# Substitutions in a minibinder against UPF0235 protein CO001_02975

The binder covers a strand and neighbouring loops of the bacterial UPF0235 protein CO001_02975. This surface mixes lysines and arginines with a hydrophobic patch of tryptophan, leucine and isoleucine.

Target sequence: MLIKVKVFPNSQKEEVVQSDENTFEIKVRERPVQGKANARARTLLAEYLKIPPENLWLKKGARQRNKIFEILAERIMREPH

Starting minibinder, 75 residues: SLYEMVYFFVIEAAKKYGVSEKEAIEALENAVKSGEFASYFGLDEEPDEPYESEEDPKYDARELGEYIVARIINQ

The predicted pose of the binder on its target:
């Protein structure tokens, strides 16, 4: 499942706004350096969606405001044989 | 280079999650061939905001390496 997100870094407040079924605008306080803004946006989005943050993966736009996240439905670890 | 950083993190993630290193590297190479690697870093678009004078791609490279391996696990 793909989720479109526009991230607004350096914001005065944190905010998650859903603008369409799978489209969000997310304000974060963090600067867009060292992945800080991306990491906070992922956390806020996961909390809003009520999923574990580790299920939410950045697919596109690591260094852009317009991003695509992917929900990997489960973490199925292969058992060794 | 950026590729070399991602390569190291792909190997690291493959070891962490018990995935074949050969399979993980194939997935990375497929991501490069498909344009997904460039798209992940926004290399096919102009930046939409100013960056600080020093930018470290290490975080993004680690995240891509982990994502590539996570997709293998979740297929």
């Amino acid at each position: 499942m793909l989720i479109k997100v526009k991230v607004f870094p350096n914001s005065q407040k944190e905010e998650v706004v859903q603008s369409d079924e799978n489209t969000f605008e997310i304000k974060v306080r963090e600067r867009p350096v060292q992945g800080k803004a991306n990491a906070r946006a992922r956390t806020l989005l996961a909390e809003y969606l009520k999923i574990p943050p580790e299920n939410l993966w950045l697919k596109k736009g690591a260094r852009q405001r317009n991003k695509i996240f992917e929900i990997l439905a489960e973490r199925i670890m292969r058992e060794p044989h | 280079s950026l590729y070399e950083m991602v390569y190291f993190f792909v190997i690291e993630a493959a070891k962490k999650y018990g995935v074949s290193e050969k399979e993980a590297i194939e997935a990375l190479e497929n991501a490069v061939k498909s344009g997904e690697f460039a798209s992940y870093f926004g290399l096919d678009e102009e930046p939409d905001e100013p960056y600080e004078s020093e930018e470290d791609p290490k975080y993004d490279a680690r995240e891509l390496g982990e994502y590539i391996v996570a997709r293998i696990i979740n297929q």

The binder's third helix meets target L58 through A62, the following loop reaches target R63 and R65, and the fourth helix lies across target W57. All structures and binding effects here are computed, not measured. Each variant is built on and compared with the current lead, initially the starting design.

## 1. R71Y

Binder R71, in helix 4, sits near another positive charge, target K59. Tyrosine here is predicted to weaken binding greatly. The variant cannot be placed reliably on the target, so contacts offer no explanation, but removing an apparent repulsion is clearly no guarantee of improvement.

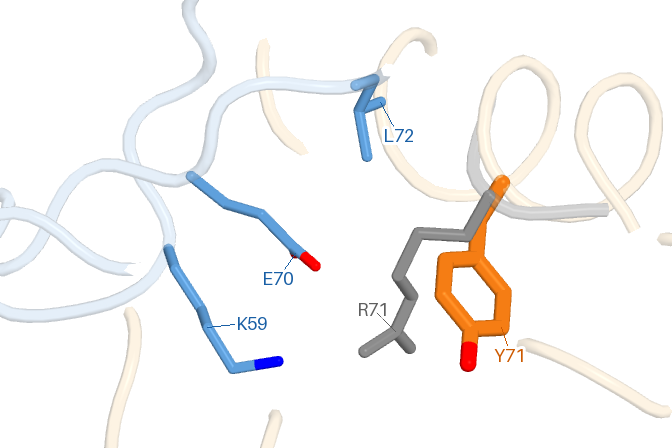
R71Y near target K59, E70 and L72, with the old side chain gray, the new one orange and target residues blue. Each close-up shows one of several predicted models, with close polar atoms joined by dashes; the text goes by what most predictions agree on, which may be fewer bonds.

## 2. Y67F

Binder Y67, in helix 4, rests against target W57 and K59 and hydrogen bonds to K59 and E70. Predicted binding is far weaker with phenylalanine, and no dependable pose emerges. Only the hydroxyl is removed, which suggests that its hydrogen bonding matters.

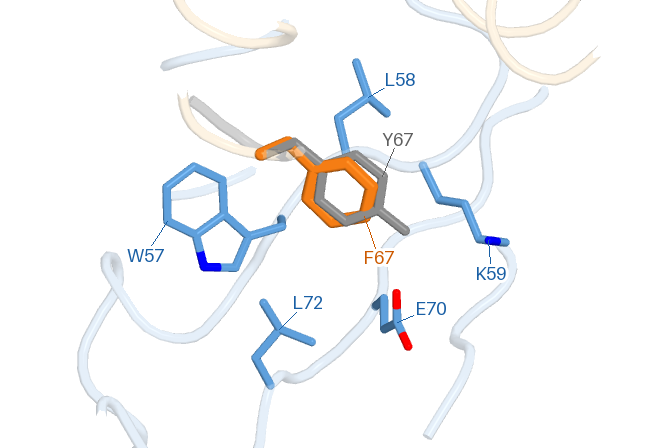
Y67F laid onto the earlier design's pose, beside target W57, K59 and E70.

## 3. Y40K

In helix 3, binder Y40 contacts target L58, K59 and A62, and its backbone hydrogen bonds to those of G61 and A62. Lysine is predicted to weaken binding severely, leaving the binder's placement uncertain. It probably sacrifices ring packing while bringing positive charge toward target K59.

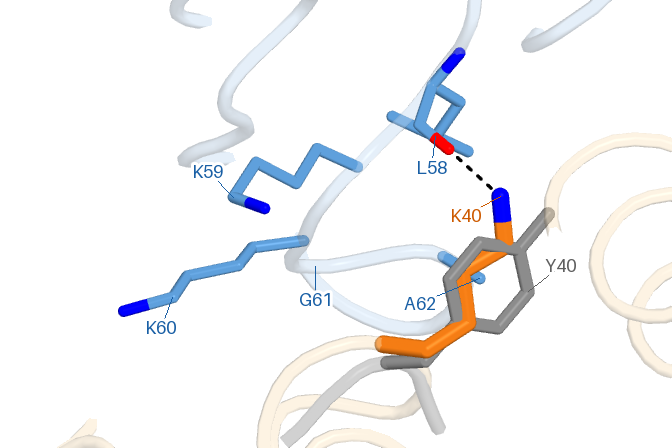
Y40K with target L58 through A62.

## 4. Y17N

Binder Y17, in helix 1, has no consistent contact with the target. Asparagine is predicted to strengthen binding, and this variant becomes the current lead. N17 lies against target I76 and M77 and hydrogen bonds to the M77 backbone, while binder N74 gains packing against target E74. A short amide may fit beside this backbone better than a bulky ring.

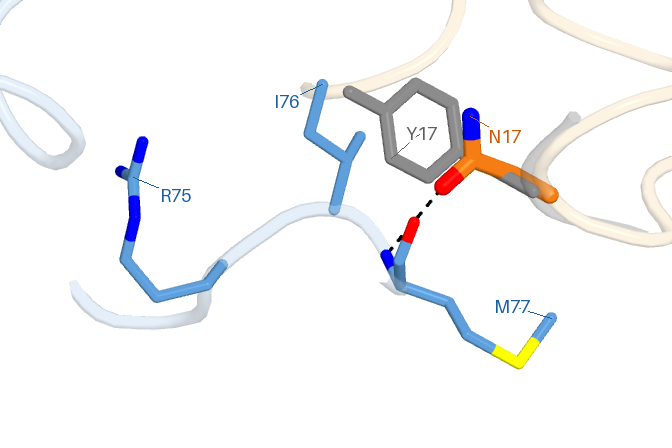
Y17N with target R75, I76 and M77.

## 5. F41H

Binder F41, in helix 3, only grazes target R63. Histidine leaves predicted binding essentially unchanged and is not kept. Its contact is equally marginal, perhaps explaining the tolerance. A new salt bridge between binder E63 and target R42 brings no evident net benefit.

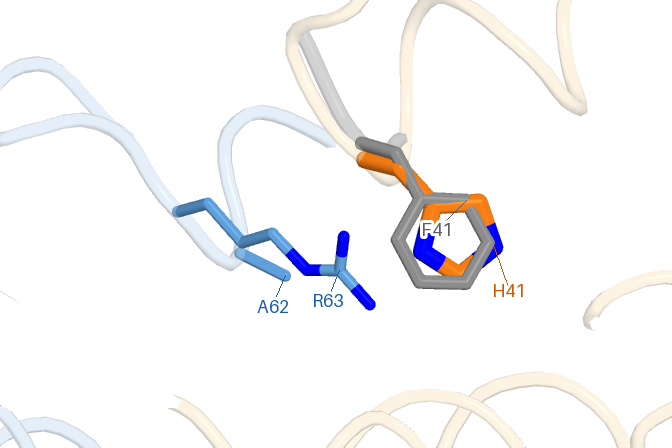
F41H beside target A62 and R63.

## 6. P47K

Binder P47, in the loop after helix 3, lightly brushes target Q64. The substitution is predicted to weaken binding sharply, and the complex has no trustworthy arrangement. With so little direct contact at stake, proline's rigidity may be what counts, holding the loop in shape.

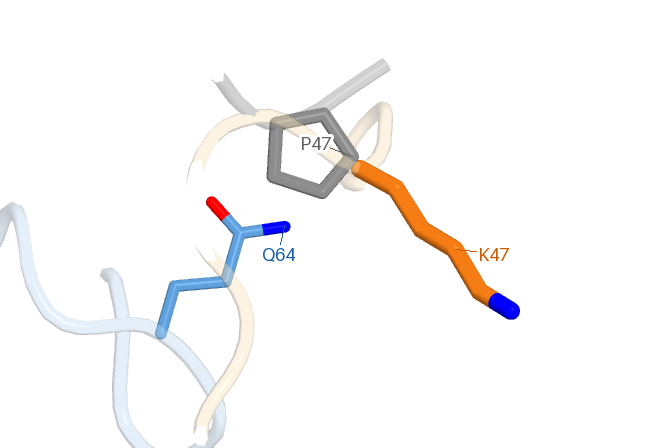
P47K near target Q64.

## 7. Y59V

Binder Y59, in helix 4, leans against target Q34. With valine, predicted binding is much weaker. V59 still touches Q34, but binder N17 loses its contacts with target I76 and M77. That loss may contribute, though how the substitution causes it is unclear.

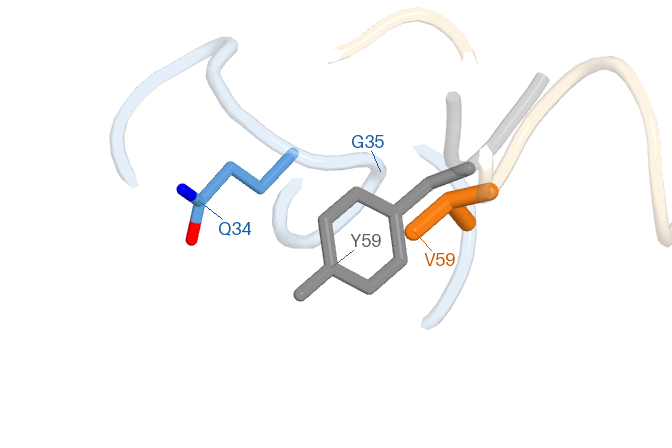
Y59V with target Q34 and G35.

## 8. Y67E

In the current lead, binder Y67 touches target W57, K59 and L72 and hydrogen bonds to K59 and E70. Glutamate is predicted to weaken binding greatly. E67 retains only the W57 contact, and the binder shifts: its Y51 gains contacts with target V7 and the R63 backbone, while its N17 disengages. Losing the ring and placing an acid near target E70 probably both hurt.

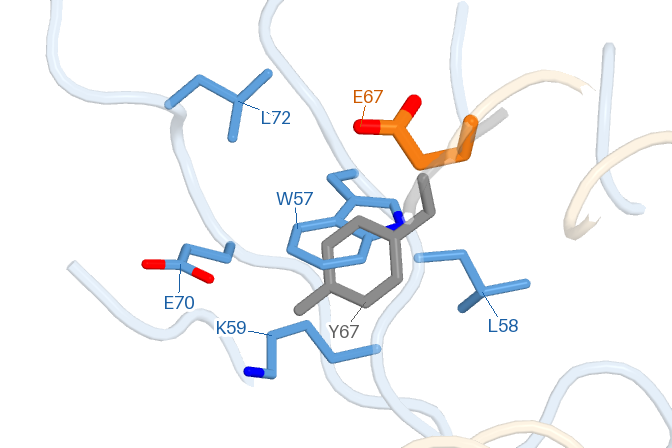
Y67E among target W57, K59, E70 and L72.

## 9. A70W

Binder A70, in helix 4, nestles against target W57 and I76. Tryptophan is predicted to weaken binding. It contacts target E54, W57 and L72 and hydrogen bonds to the E54 backbone, and the binder's loop gains contacts with target Q64 through N66. However, binder N17 loses target I76 and M77, suggesting that the added bulk disrupts a better fit.

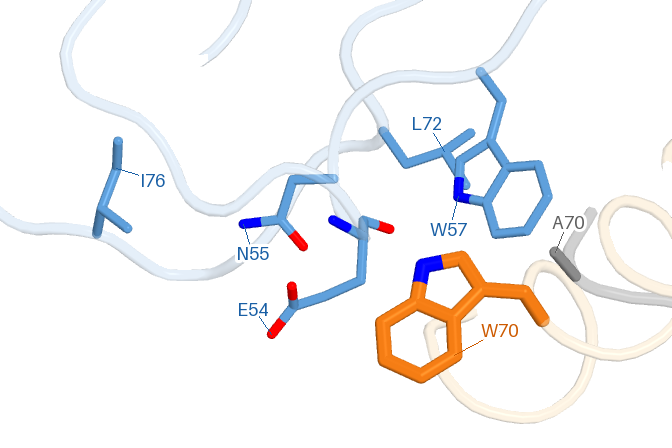
A70W with target E54, W57, L72 and I76.

## 10. E45L

Binder loop residue E45 forms a salt bridge with target K60. A large weakening of binding is predicted for leucine, with no reliable pose. It cannot pair with the lysine, and a hydrophobic side chain may also suit this acidic loop poorly.

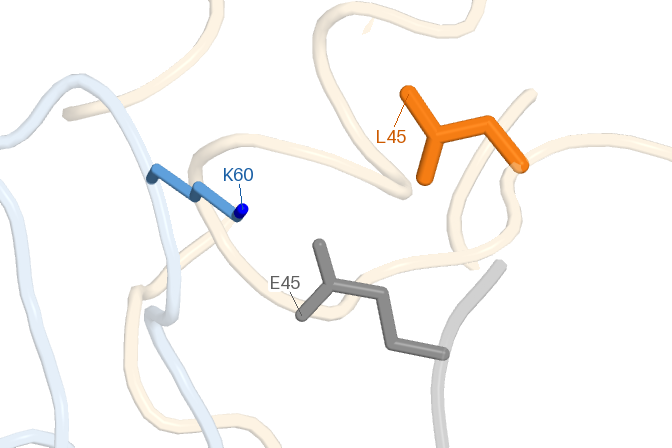
E45L overlaid on the earlier design's pose, near target K60.

## 11. G42V

Binder G42, in the loop just beyond helix 3, makes only glancing contact with target Q64. Valine is predicted to weaken binding drastically, and the binding geometry becomes uncertain. Glycine may permit a backbone turn that a branched residue resists.

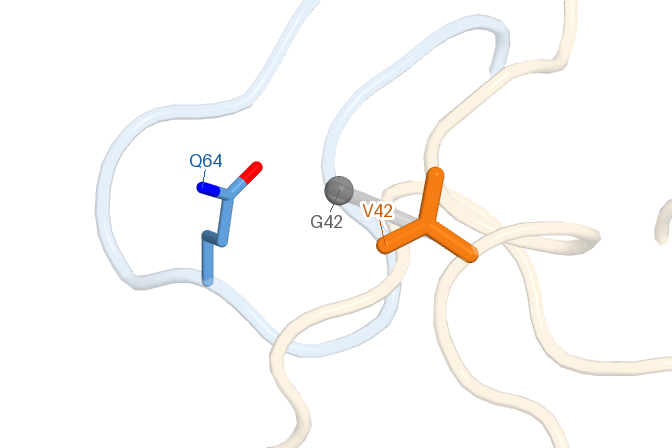
G42V superimposed on the earlier design's pose, near target Q64.

## 12. Y59F

This substitution removes the hydroxyl from binder Y59, which touches target Q34. Predicted binding weakens steeply. Like valine, phenylalanine keeps the Q34 contact while binder N17 loses target I76 and M77. An aromatic ring alone seems insufficient here.

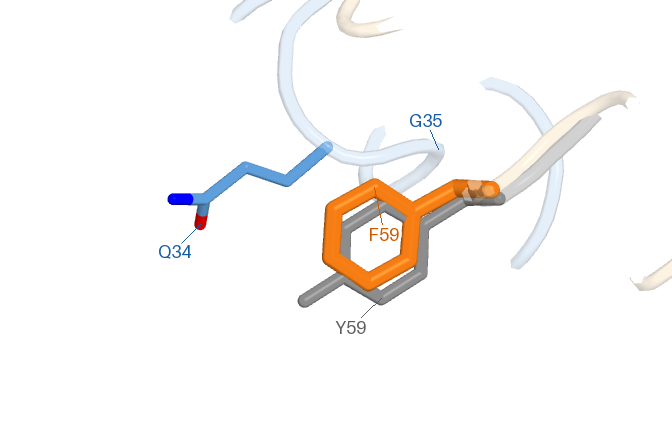
Y59F beside target Q34 and G35.

## 13. Y67W

Tryptophan replaces binder Y67, which sits against target W57, K59 and L72 and hydrogen bonds to K59 and E70. Binding is predicted to be far weaker, with no credible placement. Together with phenylalanine and glutamate, this suggests that the site needs both tyrosine's shape and its hydroxyl.

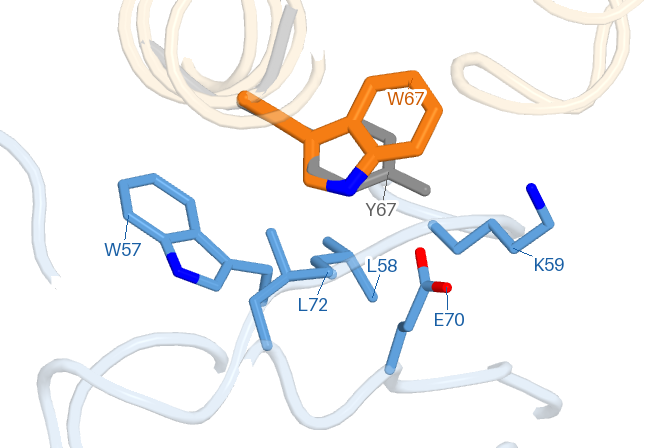
Y67W laid onto the earlier design's pose, among target W57, K59, E70 and L72.

## 14. Y59H

Histidine replaces binder Y59, the neighbour of target Q34. This is predicted to strengthen binding, so the current lead now carries Y17N+Y59H. H59 has no persistent target contact, so direct contacts do not explain the gain. The position may prefer a polar ring, which tyrosine and histidine offer and valine and phenylalanine lack.

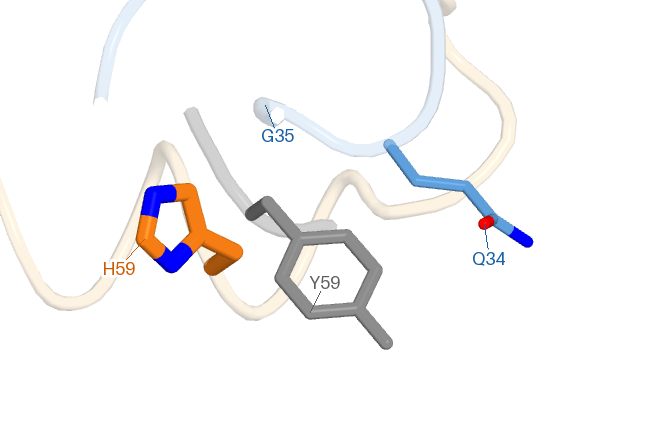
Y59H with target Q34 and G35.

## 15. E63D

In the current lead, binder E63 on helix 4 forms a salt bridge with target R78. Shortening it to aspartate is predicted to weaken binding. The bridge disappears, as does packing of binder E12 and N17 against target E79 and I76, respectively. Aspartate keeps the charge but probably lacks the reach.

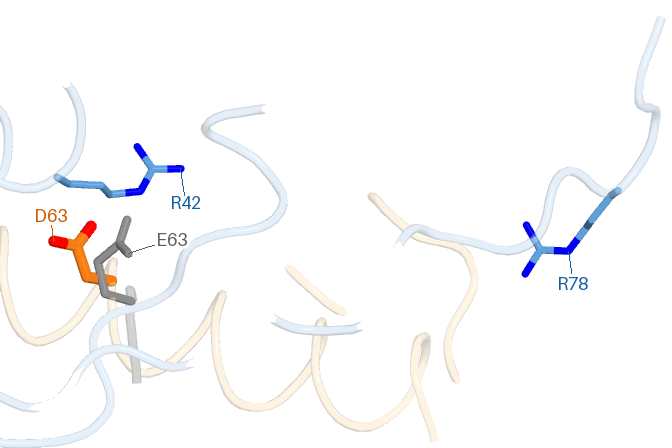
E63D with target R42 and R78.

## 16. E36D

Binder E36, in helix 3, makes a salt bridge with target K59. Weaker binding is predicted with aspartate, which has no lasting target contact. Binder R71 gains a salt bridge with target E70, but binder E12 and E52 lose packing against target E79 and P32, respectively. Again, the shorter acid seems unable to span the gap.

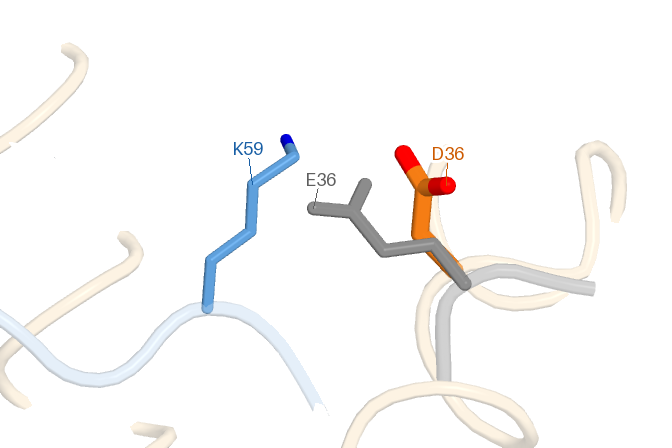
E36D beside target K59.

## What this target wants from a binder

The best design carries Y17N+Y59H. It is predicted to bind far more strongly than the starting design, and its interface is modelled with confidence.

Final sequence: SLYEMVYFFVIEAAKKNGVSEKEAIEALENAVKSGEFASYFGLDEEPDEPYESEEDPKHDARELGEYIVARIINQ

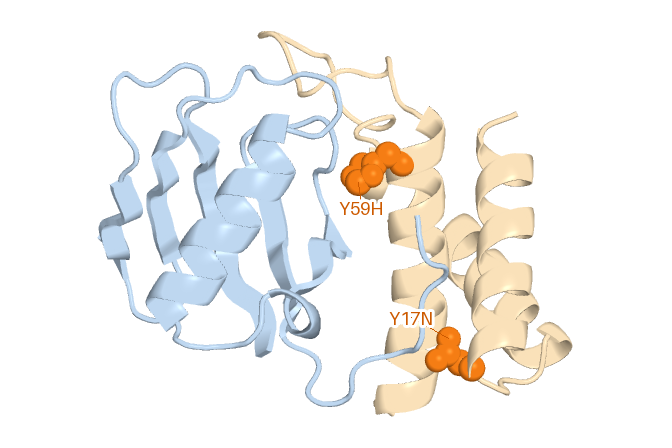
The final complex, with the target pale blue, the binder pale orange and the Y17N+Y59H side chains as orange spheres.

The predictions favor an interface built around two binder tyrosines: Y40 against target L58, K59 and A62, and Y67 against target W57 and L72, with hydrogen bonds to K59 and E70. Beside them, binder position 70 does better with alanine than tryptophan. Toward the edges, the binder benefits from asparagine at 17, reaching the target M77 backbone, and histidine at 59, whose role remains unexplained.

For the target's positive charges, the predictions favor glutamate at binder positions 36 and 63, long enough to reach target K59 and R78. They also favor keeping binder E45, although its salt bridge is not among the final contacts.

The binder changes to avoid are shorter acids at 36 and 63, nonpolar residues at 59, and replacement of either central tyrosine. Binder G42, P47 and R71 also deserve caution: their contacts look negligible or unfavorable, yet the substitution tried at each is predicted to weaken binding greatly.